# Minibinder mutations against a FliG C-terminal domain-containing protein

The target was flagellar motor switch protein FliG C-terminal domain-containing protein.

Target sequence: MAMPEIPDIKPDIDLKREDVISLLLASIALEEISLAHIMNAEAEKIQEILKTCKTDELFEINDKVDKILMKAIKKEMLLQFKFENVLDLIKCNKFKKYDD

Starting minibinder sequence: MSKKNKKRLEKYFKLMDESDEAEIEEIEILKDLSNPKKVKKLEKLVKKIRKLNIEAIELLGEVFEDIKKKKKKKKKKKQ

All structures and binding effects described here were inferred by computation, not observed in experiments.

## Trial 1: K68L/K71V

K68L/K71V left the predicted interaction essentially unchanged. In binder helix 2, K68 had lacked a stable contact, whereas L68 lay against target E48 and I49. V71 kept contact with target T52 and reached C53, but gave up the lysine's salt bridge to E48. The starting design remained the template, the best design so far and the basis for the next trial.

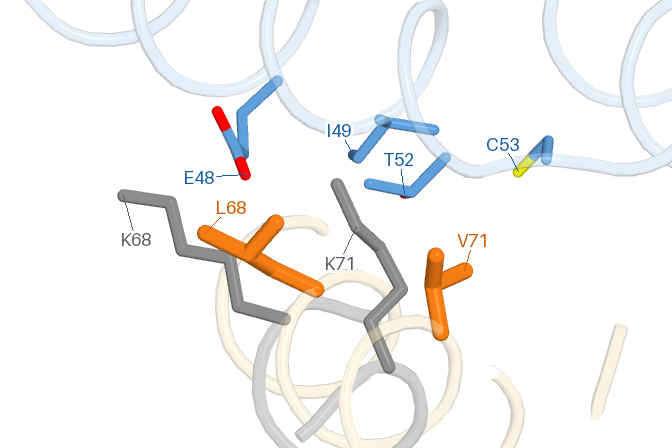
K68L/K71V near target E48, I49, T52 and C53, with the old binder overlaid on the new pose (old side chains gray, new ones orange, target residues blue). These views use one predicted model apiece and draw its polar contacts as dashes; the discussion ignores those that don't recur across predictions.

## Trial 2: E23L/E26D

With E23L/E26D, the binder was predicted to bind worse, and it could not be placed reliably. In the template, both helix 1 glutamates formed salt bridges with target K82, and E23 also paired with target K75. Leucine cannot form such bridges and aspartate has a shorter reach, so either change may have contributed. The pair was discarded.

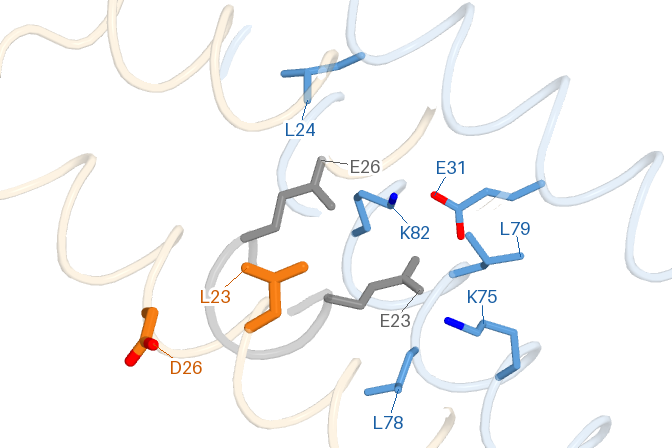
E23L/E26D overlaid on the earlier pose, near target E31, K75, L78 and K82.

## Trial 3: K71V

Checked in silico, K71V alone looked neutral. The binder shifted, and valine only grazed target I49 and C53, whereas lysine had contacted target T52 and paired with E48. That salt bridge appeared dispensable in this design, and the template was unchanged.

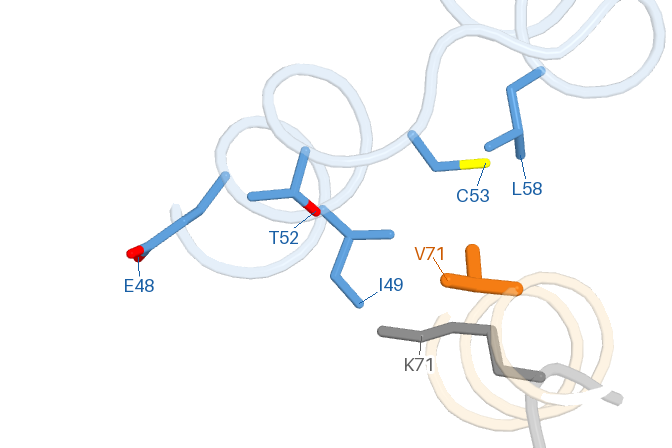
K71V near target E48, I49, T52 and C53.

## Trial 4: D17T/I24K/L60V

D17T/I24K/L60V weakened the predicted interaction and left the binding mode uncertain. In the template, binder D17 paired with target K71, I24 rested on target L78, and L60 met target I68. The mutations removed an acid, put a positive charge at a hydrophobic contact and shortened another nonpolar side chain. Their effects could not be separated, and none was kept.

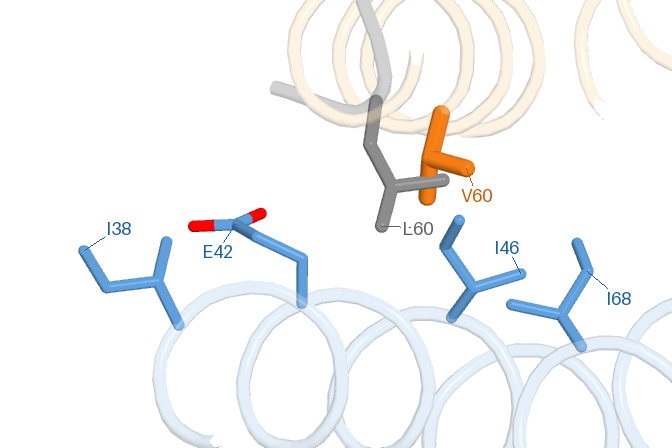
L60V near target I38, E42, I46 and I68.

## Trial 5: Y12E/L42A

The binder carrying Y12E/L42A was expected to bind worse, and no dependable complex emerged. Binder Y12 had lightly contacted target I38 and I68, and binder L42 had lain against target L24. A charge beside the isoleucines or lost bulk beside the leucine could account for the decline. The template was retained.

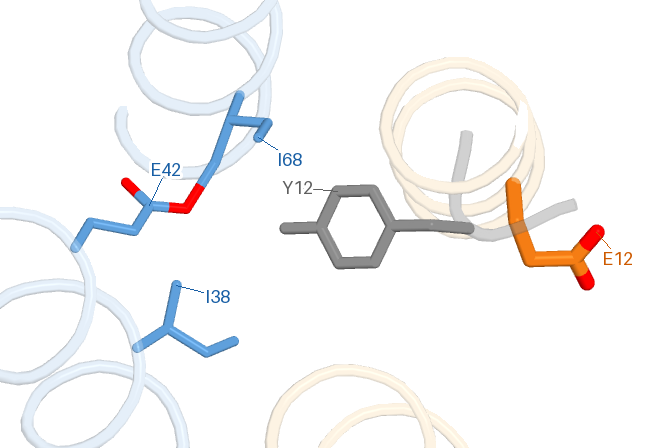
Y12E overlaid on the earlier pose, near target I38, E42 and I68.

## Trial 6: K71H

In silico, K71H made no clear difference. Histidine leaned on target I49 in place of lysine's contacts with target E48 and T52, again suggesting that the salt bridge mattered little here. It was not adopted.

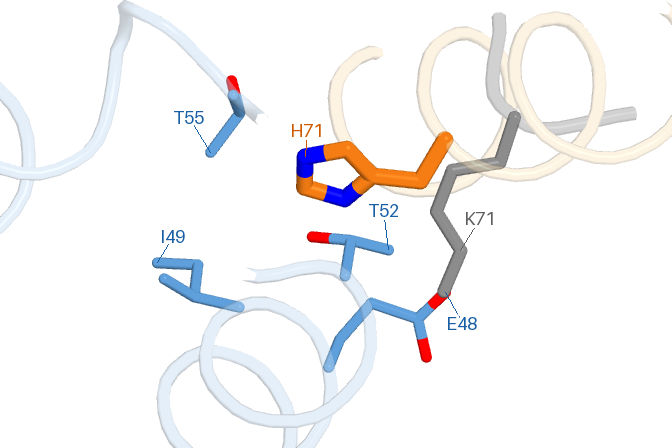
K71H near target E48, I49, T52 and T55.

## Trial 7: S19E/V46P

S19E/V46P weakened the modelled interaction, leaving no trustworthy pose. Binder S19 had hydrogen-bonded to target K75, and binder V46 had sat against target L23 and S27. Proline lacks a backbone amide hydrogen and may have disrupted helix 2, although S19E could not be excluded as the cause. Both were dropped.

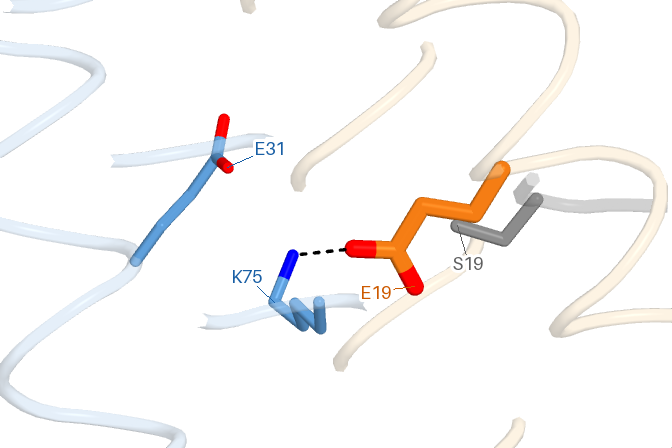
S19E near target E31 and K75.

## Trial 8: E23N

With E23N alone, the binder was predicted to bind worse and had no well-defined placement. Neutral asparagine could not replace the glutamate's salt bridges to target K75 and K82. This suggested that a negative charge was valuable here despite the nearby target E31. The template kept E23.

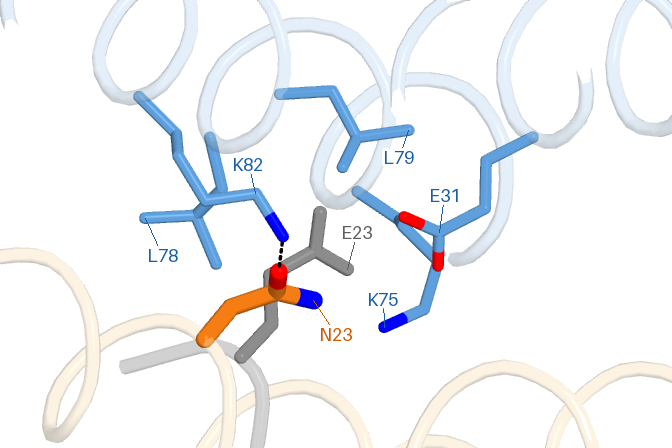
E23N near target E31, K75, L78 and K82.

## Trial 9: L9F/V39E/G61H

Evaluated computationally, L9F/V39E/G61H looked like an improvement. In helix 1, L9 had contacted target K64, and the larger F9 also reached target I61 and I68. In helix 2, E39 formed a salt bridge with target R17, where valine had only skimmed target V20. H61 added slight contact with target E42 and K45, where glycine had none that persisted.

The binder also repositioned, and its D20 lost the salt bridge to target K74. No single mutation could be credited, and all three entered the template.

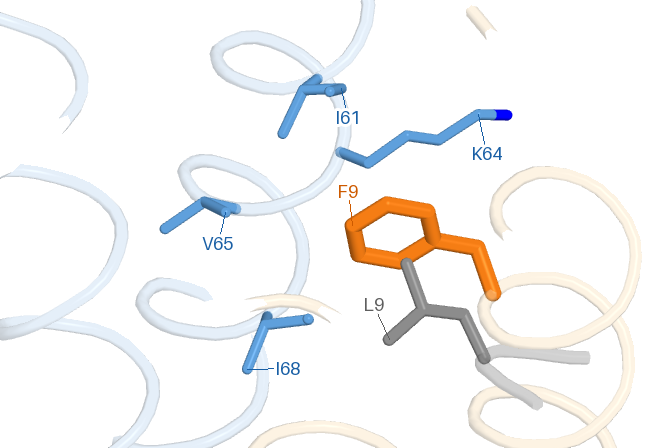
L9F near target I61, K64, V65 and I68.

## Trial 10: E23D

E23D greatly strengthened the predicted interaction. Aspartate preserved the salt bridges to target K75 and K82, but lay against target L78 instead of L79, and near E31 instead of E32. As the binder moved, its K6 regained a salt bridge to target E60, and its I24 and L30 met target L78 and N85, respectively.

The shorter acid may have seated the helix better while retaining the charge. E23 had made similar contacts in the starting design, however, so contacts did not fully explain the gain. E23D joined the template.

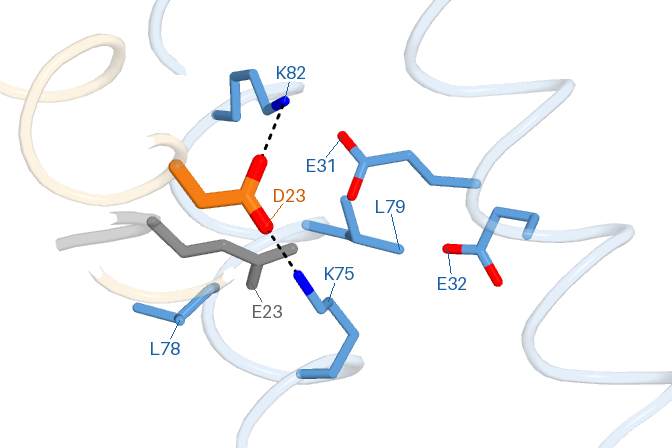
E23D near target E31, E32, K75, L78, L79 and K82.

## Trial 11: K6R/I57N/K71V

With K6R/I57N/K71V, the binder was expected to bind far worse. Its position changed, and none of the new residues held a lasting contact. Binder K6 had paired with target E60, I57 had rested against target S34 and I38, and K71 had hydrogen-bonded to target T52. Polar asparagine probably suited the isoleucine contact poorly, but its effect was not isolated. The set was rejected.

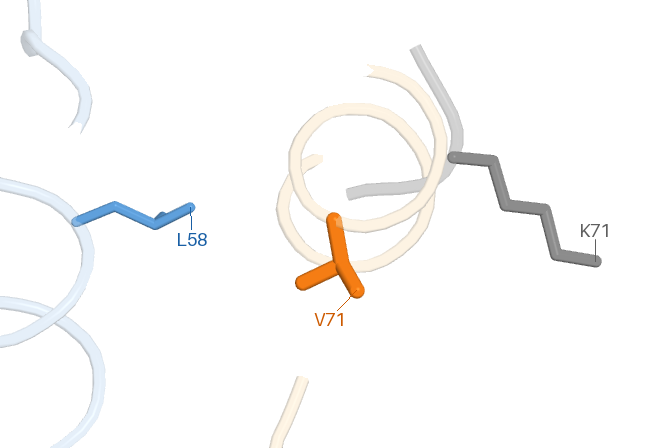
K71V near target L58, with the old binder overlaid on the new pose.

## Trial 12: S34A/I49V/I67E

In silico, S34A/I49V/I67E looked like a major setback, and the complex could not be modelled reliably. In the template, binder loop residue S34 brushed target R17, binder I49 lay against target E31, and binder I67 brushed target I61. These modest contacts did not readily explain so large a loss, although placing a charge at hydrophobic position 67 may have contributed. None was carried forward.

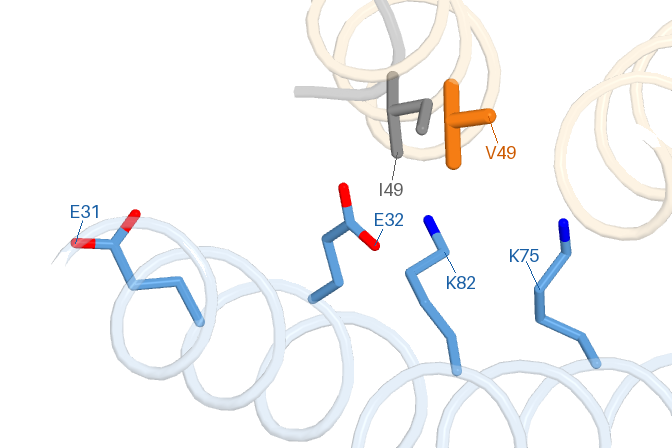
I49V near target E31, E32, K75 and K82.

## Trial 13: L33F/K68L

L33F/K68L strengthened the predicted interaction. In the binder's loop, F33 kept the backbone hydrogen bond to target R17 and the contact with L89, and its larger ring also reached target V20. Unlike the lysine it replaced, L68 settled against target K45, E48 and I49. Nearby, binder H61 gained a hydrogen bond to target K45.

Added nonpolar contact plausibly helped, but neither mutation was tested alone, and K68L had brought no clear gain alongside K71V in trial 1. Both entered the template.

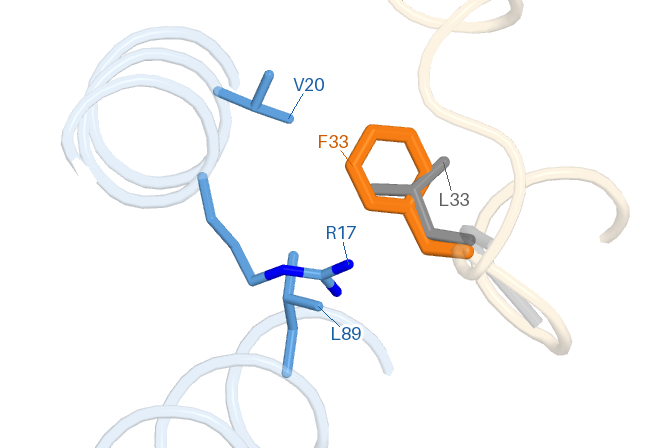
L33F near target R17, V20 and L89.

## Trial 14: K75A

With K75A, the binder was predicted to bind about equally well. Neither lysine nor alanine at this position in the binder's tail engaged the target persistently, consistent with the neutral result. The template was unchanged.

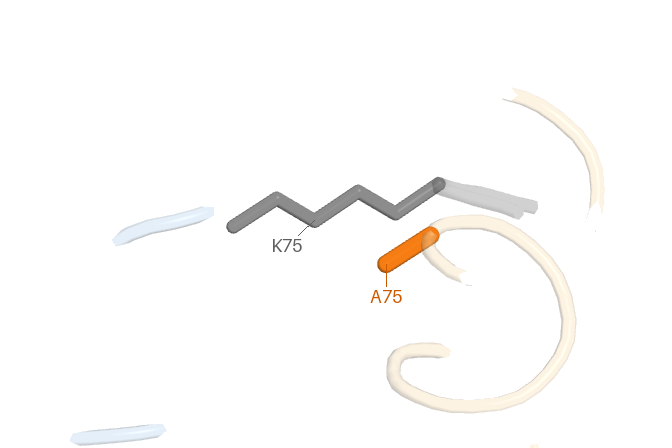
K75A, with no target residue close enough to be drawn.

## Trial 15: K71V/K75A

Checked in silico, K71V/K75A looked much worse. Binder K71 now contacted target I49, T52 and C53 and formed a salt bridge with target E57. Valine retained only the C53 contact, A75 just reached that same residue, and binder H61 lost its hydrogen bond to target K45.

Because K75A alone had been neutral, the result pointed to K71V or to the combination. A lysine that was replaceable in the starting design had apparently become important in this one. The pair was discarded.

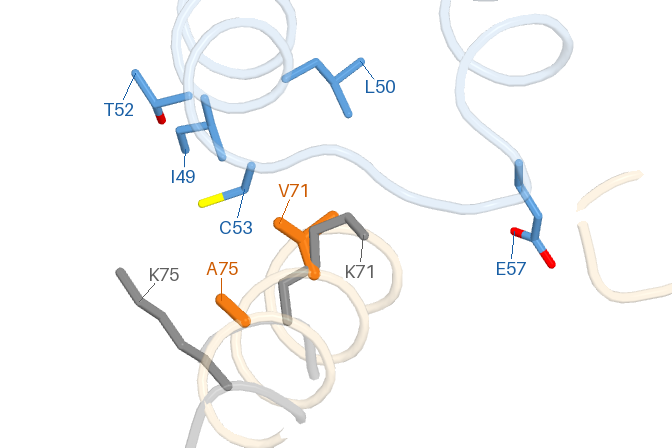
K71V/K75A near target I49, T52, C53 and E57.

## Trial 16: D23K/L42W

D23K/L42W sharply weakened the predicted interaction. Binder K23 paired with target E31, but forfeited the salt bridges to target K75 and K82 and brought a positive charge near K82. W42 pressed against target L23 and L24, whereas leucine had only skimmed V20 and L24. Binder F33 also lost its backbone hydrogen bond to target R17. Charge reversal was a plausible cause, though the bulky tryptophan may have shared responsibility. Neither was kept.

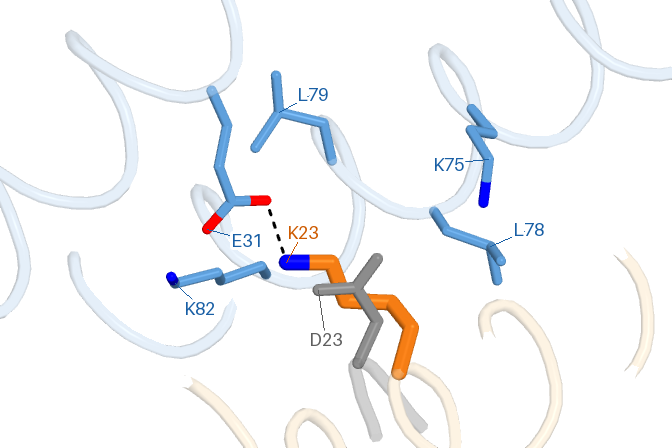
D23K near target E31, K75, L78 and K82.

## Trial 17: V46I/F64T/K71V

The binder carrying V46I/F64T/K71V was expected to bind far worse. Binder F64 had covered target E42, I46, I49 and I68, whereas the small, polar T64 hydrogen-bonded to E42 and contacted only K45 and I46. Binder position 46 exchanged target L23 and S27 for I28, and V71 lacked the salt bridge to target E57. The binder was displaced, and its D20 separated from target K74. Several losses probably combined, and the template was retained.

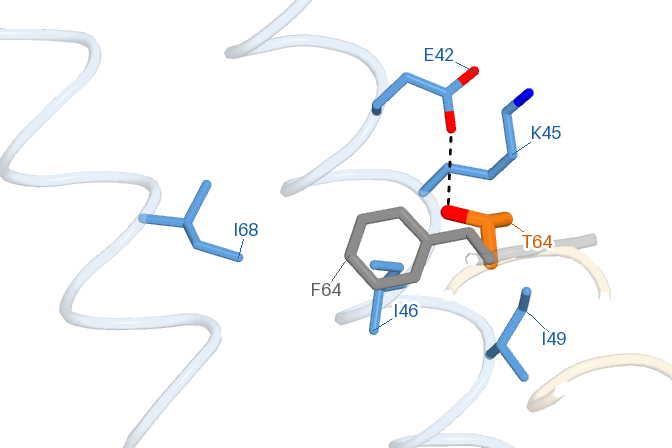
F64T near target E42, K45, I46, I49 and I68.

## Trial 18: F13A/D23S/F64M

Evaluated computationally, F13A/D23S/F64M looked far worse. Binder F13 had spanned target K67, I68 and K71, while alanine scarcely reached K71. S23 offered a hydrogen bond to target K82 in place of the salt bridges to K75 and K82. M64 contacted target E42 and K45 but missed the isoleucines that phenylalanine had covered. Each change could have contributed, and none was adopted.

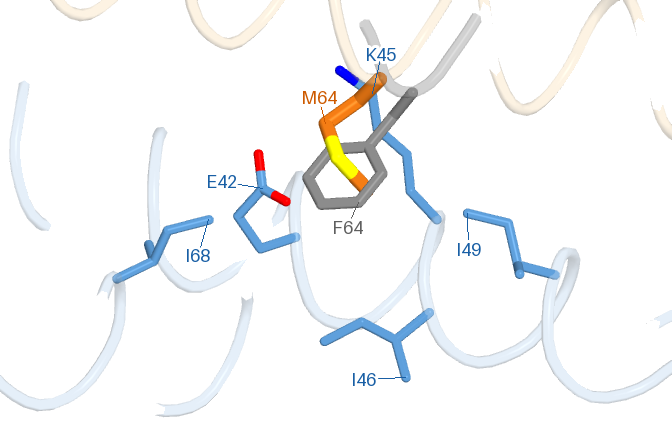
F64M near target E42, K45, I46, I49 and I68.

## Final design and target preferences

The best design came from trial 13 and carried L9F/E23D/L33F/V39E/G61H/K68L. It was predicted to bind far better than the starting design, and its interface was modelled with confidence.

Final sequence: MSKKNKKRFEKYFKLMDESDEADIEEIEILKDFSNPKKEKKLEKLVKKIRKLNIEAIELLHEVFEDILKKKKKKKKKKQ

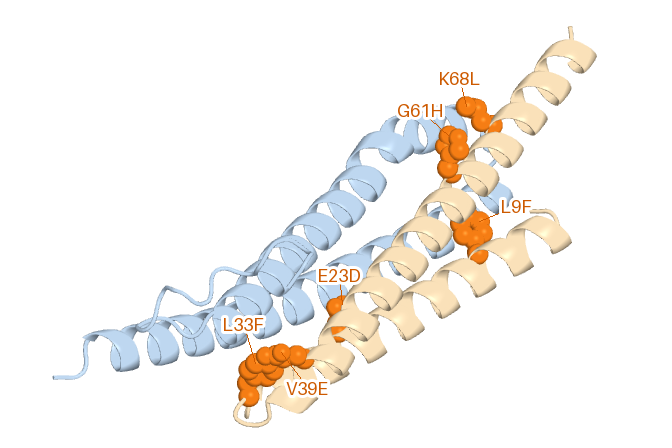
The final complex, with the target in pale blue, the binder in pale orange and side chains that differ from the start as orange spheres.

The predictions favored acidic residues on binder helix 1 facing the target's lysines. D17 paired with target K71, D20 with K74 and K75, D23 with K75 and K82, and E26 with K82. Position 23 gave the clearest evidence: aspartate outperformed glutamate, and every variant lacking an acid there fared worse, although only asparagine was tested alone.

The favored designs also covered the target's nonpolar surface with large hydrophobic side chains. Binder F13 and L60 met target I68, binder I24 and I27 met target L78, F33 reached target V20 and L89, and F64 and L68 converged on target I49. Around these contacts, binder K6 paired with target E60, H61 hydrogen-bonded to target K45, and binder K71 paired with target E57. Support for most of these positions came from modelled contacts and combined mutations, so their individual contributions remained uncertain.

Overall, the predictions favored keeping aspartate at binder position 23, aromatic rings at 13 and 64, and lysine at 71 once the surrounding interface had changed. They argued against removing the acids facing the target's lysines, shrinking hydrophobic contacts or making them polar, and placing proline within helix 2.